Q: The target is a PPOX class probable F420-dependent enzyme from Actinomycetota, or possibly one domain of it. What does a small binder have to cover, given these sequences?

Target: MPEPLSAEVRELLARPNPAVIATVRPDGSPVSVATWYLLDGDRILVNMDEGRRRLEWLRQDPRVSLTALAEGDWYTHVSVQGRVVEWRDDEDLADIDRLSRHYGGGAYPNRERRRVSAWIEVEHVHGWGRVAARG

Starting binder: SFFSPAARFIEALVEFFESSSLSKEEKREAIREFQALVSEAARKGELSAAEIQYFRELLQDMGDDVDDDY

Backbone model:
Amino acid sequence: MPEPLSAEVRELLARPNPAVIATVRPDGSPVSVATWYLLDGDRILVNMDEGRRRLEWLRQDPRVSLTALAEGDWYTHVSVQGRVVEWRDDEDLADIDRLSRHYGGGAYPNRERRRVSAWIEVEHVHGWGRVAARG
Amino acid sequence: SFFSPAARFIEALVEFFESSSLSKEEKREAIREFQALVSEAARKGELSAAEIQYFRELLQDMGDDVDDDY
């Protein structure tokens, strides 16, 4: 069941925050990396090169944890747990360009590689500081 | 592609690395050198935010490849 996002959590997630995404390898191990993300309605959009190992991990196990930290305020952050529920080939690179412009980068520089978008449905939300969320 | 000159230089080095036969430790050292090059170029303002993210993603996956081969 998706969990609703409070106004405060939604406002934080709508910013181009530093974020870390954790995914599950085939052996069950967690791996986490820095990532761009975009709040897209009630879901979180991420985008990857089609050849990345993380893409194949997510196709096998769609569970995700993502933590976004308010820039310049270590004590304000939100963590979401959820899963990928939708995939799309980013054939015209429109999705990665949305992310790039959101983070201040203009058009994404690599135009030759294929990319894949994934939408994460949010199942649990845990906020700290100004964005403490209801459980 | 919309790569800056600094990004094209780093990309060419990565391509050369990918064509080379290197030990696992040599690959790790090369990845560290690429990270240093990206960080230095970023500090100098020679890379856009998008170029920095492109290399971050690339180097993350290269590291995963080296770790998975053992």
């Amino acid at each position: 069941m998706p969990e609703p996002l409070s106004a405060e959590v939604r406002e934080l997630l709508a910013r181009p925050n530093p974020a870390v995404i954790a995914t599950v390898r085939p052996d069950g191990s967690p791996v986490s990396v820095a990532t761009w993300y975009l709040l897209d309605g009630d879901r979180i959009l991420v985008n990857m090169d089609e050849g990345r190992r993380r893409l194949e991990w997510l196709r096998q196990d769609p569970r995700v944890s993502l933590t976004a930290l308010a820039e310049g305020d270590w004590y304000t952050h939100v963590s979401v747990q959820g899963r990928v529920v939708e995939w799309r080939d980013d054939e015209d690179l429109a999705d990665i360009d949305r992310l790039s412009r959101h983070y201040g980068g203009g058009a994404y520089p690599n135009r030759e590689r294929r990319r894949v978008s994934a939408w994460i449905e949010v199942e649990h939300v845990h906020g700290w500081g100004r964005v403490a969320a209801r459980g | 592609s919309f790569f800056s000159p600094a990004a094209r230089f780093i990309e060419a080095l990565v391509e050369f690395f990918e064509s080379s036969s290197l030990s696992k430790e040599e690959k790790r050292e090369a990845i560290r050198e690429f990270q240093a090059l990206v960080s230095e170029a970023a500090r100098k303002g020679e890379l856009s935010a998008a170029e920095i993210q492109y290399f971050r993603e690339l180097l993350q996956d290269m590291g995963d490849d080296v770790d998975d081969d053992y």

A: The site spans the target's 103–112 stretch, strand residues including V31, V33 and R115, nearby W36, and a basic patch of R52, R53 and R54 beside W57. The binder presents its third helix and both end loops. All structures and binding effects here are computed, not measured.

Q: What happens when the first candidate swaps the binder's D64A and D68E?

A: The pair is predicted to be severely damaging. D64 originally rests against target W57, while D68 forms salt bridges with target R25 and R53. The candidate has no reliable pose, so neither swap can be singled out.

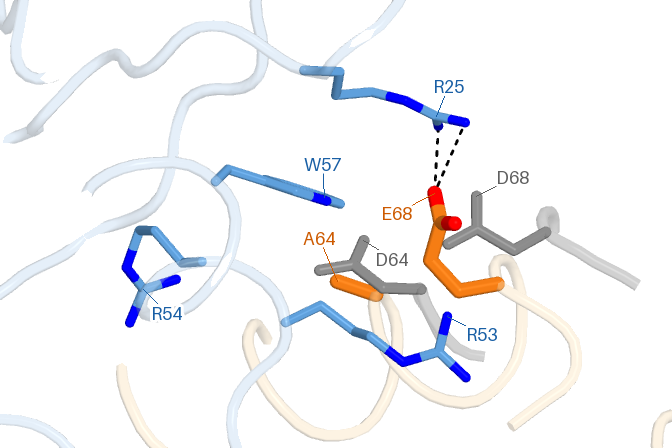
Binder swaps D64A and D68E near target R25, R53, R54 and W57, with old side chains gray, new ones orange and target residues blue. Here and below, any dashes link polar atoms that lie close in one sampled model; a bond that most other predictions lack is treated as absent in the text.

Q: What about A49D with E57M?

A: This is expected to reduce affinity. Binder A49 only grazes the target, and aspartate makes no lasting contact. Binder E57 hydrogen-bonds to target D49's backbone and pairs with R115; methionine can do neither, and lies against target A34, T35 and W36 in an altered pose. Losing that polar anchor may contribute.

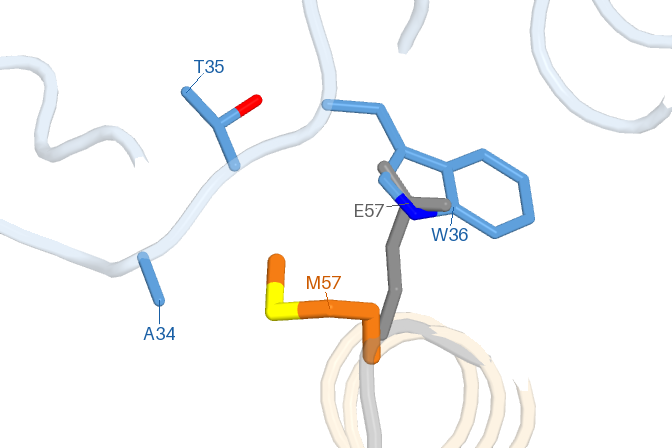
E57M near target A34, T35 and W36, with the old binder overlaid on the new pose.

Q: And A50G with D68E?

A: These are predicted to be harmful. Binder A50 nestles against target G105 and P109, which glycine, lacking the methyl group, merely brushes. Binder E68 keeps the salt bridge to target R25 but not R53, and binder S1 loses its hydrogen bond to target E112.

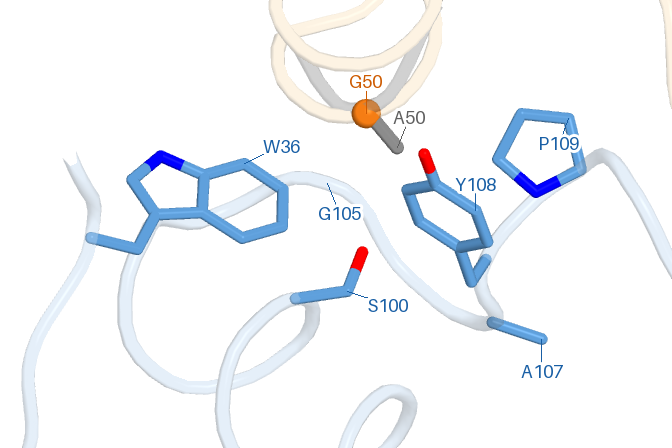
A50G near target G105, Y108 and P109.

Q: How do E51F and D68W fare?

A: They are expected to reduce affinity sharply. Large aromatics replace two binder acids, one lying against target P109 and one paired with R25 and R53. Bulk or lost charge could be responsible, but no dependable pose emerges to tell.

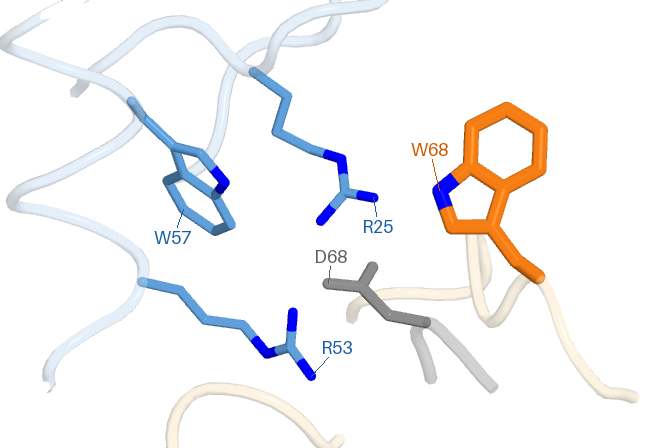
D68W near target R25, R53 and W57, overlaid on the earlier design's pose.

Q: What comes of A49V and Q53H?

A: Together they are predicted to be helpful, giving the best design so far. Binder V49 packs against target Y103 and G105, which alanine hardly reaches. Binder H53 retains glutamine's contact with target W36 and adds packing and a hydrogen bond to Y108. Both plausibly fill out this aromatic surface.

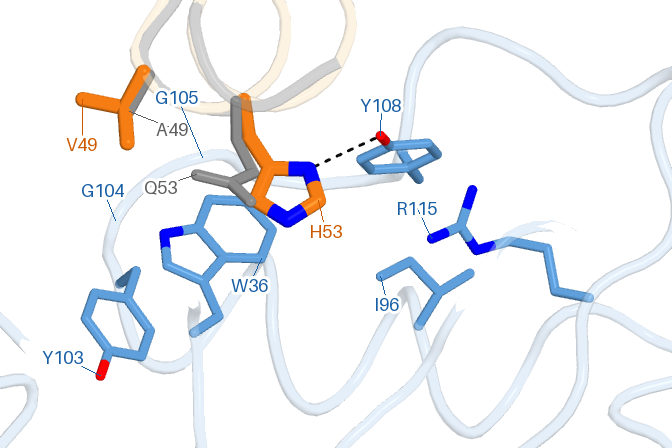
A49V and Q53H near target W36, Y103, G105 and Y108.

Q: With those carried forward, what do E51Q and D64S do?

A: The combination is predicted to be very harmful. Binder Q51 scarcely meets target P109, and the short S64 gives up aspartate's packing on target R53 and W57. Binder F2, F3 and V49 also shed contacts, suggesting a broadly loosened interface.

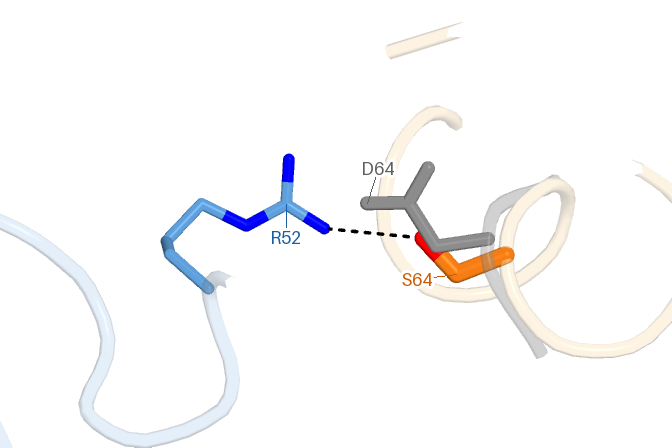
D64S near target R52, with the old binder overlaid on the new pose.

Q: And S1R with H53K?

A: A large drop in affinity is expected. The swaps remove binder S1, which hydrogen-bonds to target E112, and the histidine ring against target W36 and Y108. Extra positive charge may suit this arginine-rich site poorly, though without a credible pose that remains a guess.

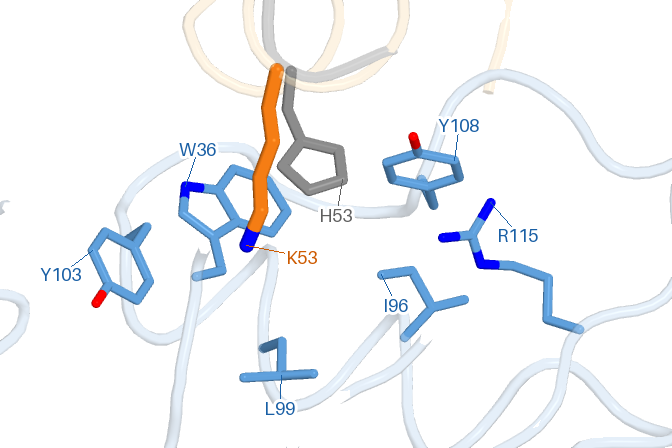
H53K near target W36, Y108 and R115, overlaid on the earlier design's pose.

Q: What about Y54E and D64F?

A: This pair is expected to enhance affinity and becomes the best design so far. Binder E54 preserves tyrosine's packing on target Y108 and N110, hydrogen-bonds to both, and forms a salt bridge with R115. Binder F64 leaves target R53 to cover V31, V33 and W57. An acid beside arginine and a ring on a hydrophobic patch both make sense, and their shares cannot be separated.

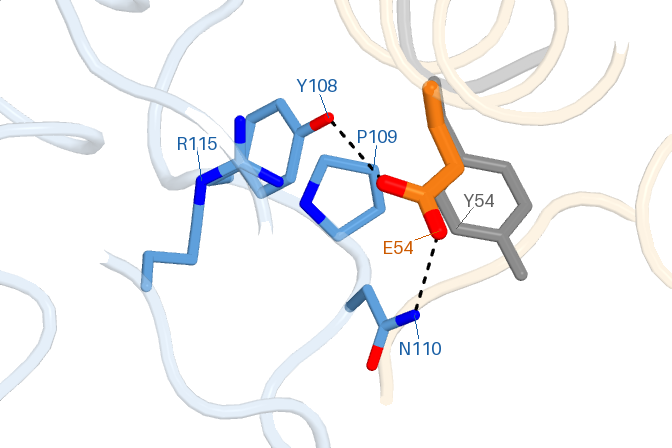
Y54E near target Y108, N110 and R115.

Q: From there, how do F2Y and F64L compare?

A: They are predicted to be tolerated, with no clear gain, so neither is kept. Binder Y2 preserves the backbone hydrogen bond to target P109 and packs on A107, P109 and R111. Binder L64 trades target V33 for R54 while still covering V31 and W57, suggesting this patch does not require a ring.

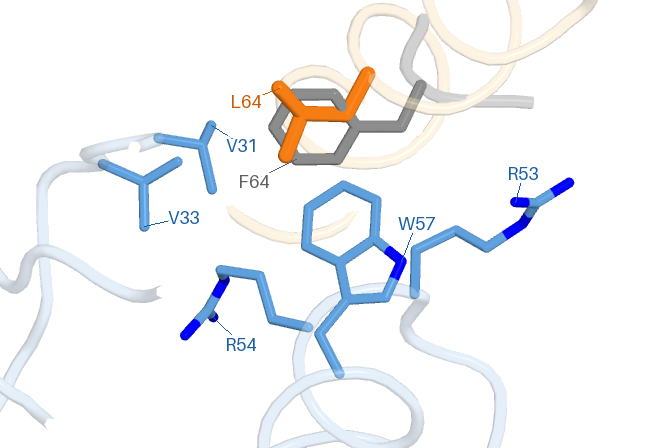
F64L near target V31, V33, R54 and W57.

Q: What is the outcome for Q60D and D65R?

A: The candidate is predicted to be advantageous and takes over as the best design so far. Binder D60 sits against target V33, as glutamine does. Binder R65 gives up a salt bridge to target R53, packs against that like-charged residue, and hydrogen-bonds to target G51's backbone. The new bond may help, but the contacts do not fully explain the gain.

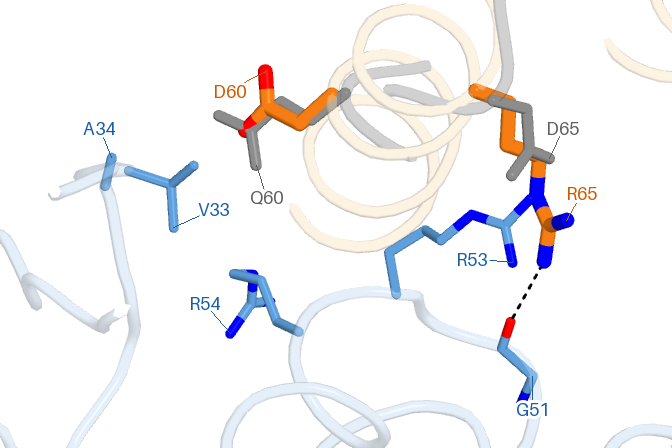
Q60D and D65R near target V33, G51 and R53.

Q: Building on that, what do E18K and D68E bring?

A: They are predicted to be harmless, and are not adopted. Position 18, in the binder's first helix, makes no stable target contact with either residue. Binder D68 by now has none either; glutamate gains a salt bridge to target R53, while binder V49 loses target Y103.

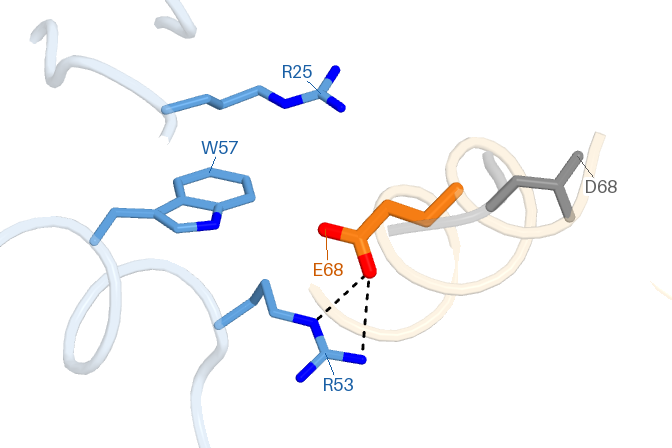
D68E near target R25, R53 and W57.

Q: And F2L with L58A?

A: Affinity is expected to fall. Binder F2 bonds to target P109's backbone and packs on P109 and R111, whereas leucine loses hold, and neighboring S1 and F3 lose contacts too. Binder position 58 only skims target R52 before and after, so any effect there may be indirect.

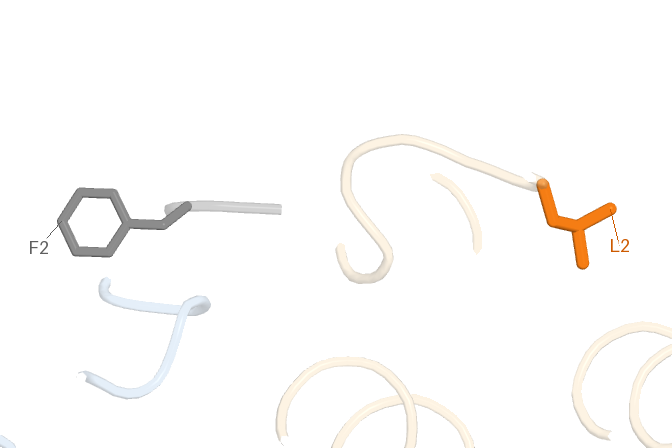
F2L, with the old binder overlaid on the new pose and no target residue near enough to draw.

Q: What if L58A accompanies A50G?

A: That is predicted to be damaging. Binder G50 loses alanine's snug fit against target G105, Y108 and P109, while A58 remains marginal to target R52. Binder F2 also loses its backbone bond to target P109 and its packing on R111.

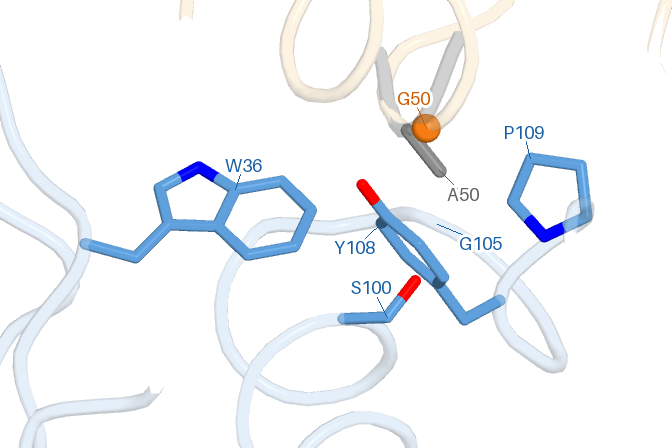
A50G near target W36, G105, Y108 and P109.

Q: How does F2L do alongside D68E?

A: Little change in affinity is expected, and the best design so far stands. Here binder L2 keeps phenylalanine's contacts with target P109 and R111, while position 68 stays disengaged. Leucine can evidently serve, hinting that L58A contributes to the earlier loss with F2L, perhaps by weakening the binder's own packing.

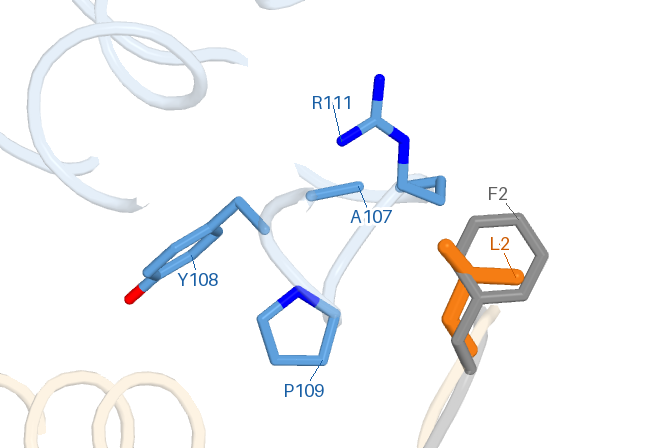
F2L near target A107, P109 and R111.

Q: What about A50G with D69L?

A: The prediction is that they are harmful. Binder G50 again makes only glancing contact, and S1 and F2 again lose their backbone bonds to the target. Binder L69 forfeits aspartate's salt bridge to target R53. Every A50G candidate is predicted to lose ground, which implicates the missing methyl or glycine's weaker helix preference, although the swap never appears alone.

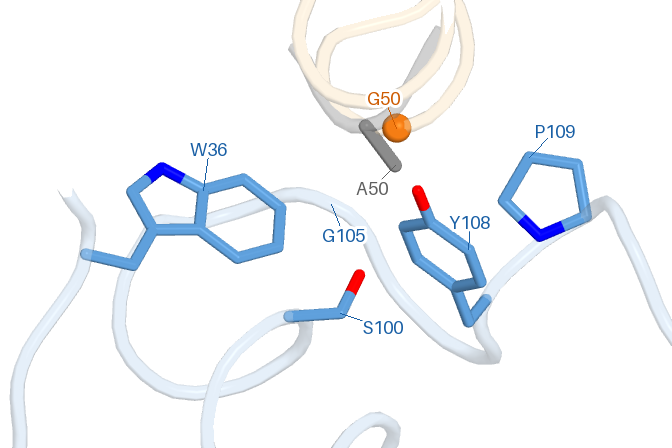
A50G beside target S100, G105, Y108 and P109.

Q: And F2N with H53N?

A: These are expected to reduce affinity. The polar binder N2 has no persistent target contact. Binder N53 still touches target W36 and hydrogen-bonds to Y108, but no longer packs against Y108. Lost packing at either position could account for the result.

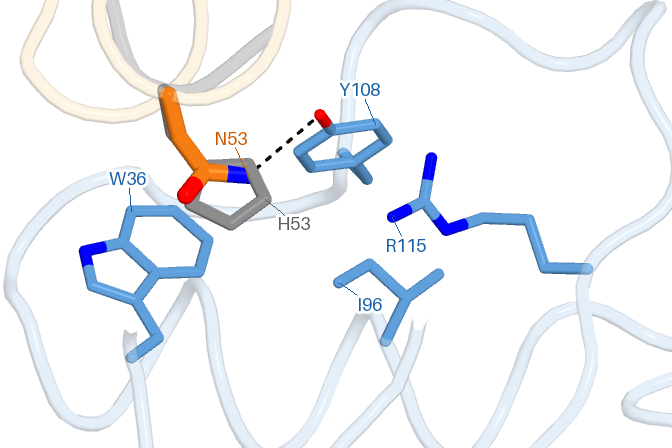
H53N near target W36, I96, Y108 and R115.

Q: Which design is best overall?

A: The one carrying A49V, Q53H, Y54E, Q60D, D64F and D65R. It is expected to enhance affinity greatly over the start, and its modelled interface is confident.

Final binder: SFFSPAARFIEALVEFFESSSLSKEEKREAIREFQALVSEAARKGELSVAEIHEFRELLDDMGFRVDDDY

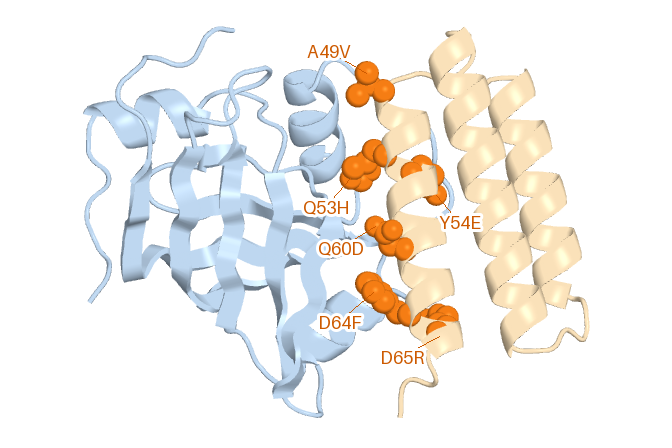
The final complex, with the target pale blue, the binder pale orange and side chains that differ from the start as orange spheres.

Q: What does this target want from a binder?

A: With the caution that swaps always come in pairs, the predictions favor close packing along the target's 103–111 stretch: binder V49 against Y103, A50 and E51 against P109, and H53 between W36 and Y108. Binder position 2 suits phenylalanine, tyrosine or sometimes leucine, with F3 alongside.

They also favor acids at binder positions 54 and 57 facing target R115, and a large hydrophobic side chain at 64 over target V31 and W57. Around the basic patch, binder D61 and R65 bond to the target's backbone and D69 pairs with target R53, while binder D60 rests on target V33.

The binder swaps to avoid, on these predictions, are glycine at 50, alanine at 58, small residues at 64, asparagine at 2, lysine or asparagine at 53, and loss of the acid at 51 or 57.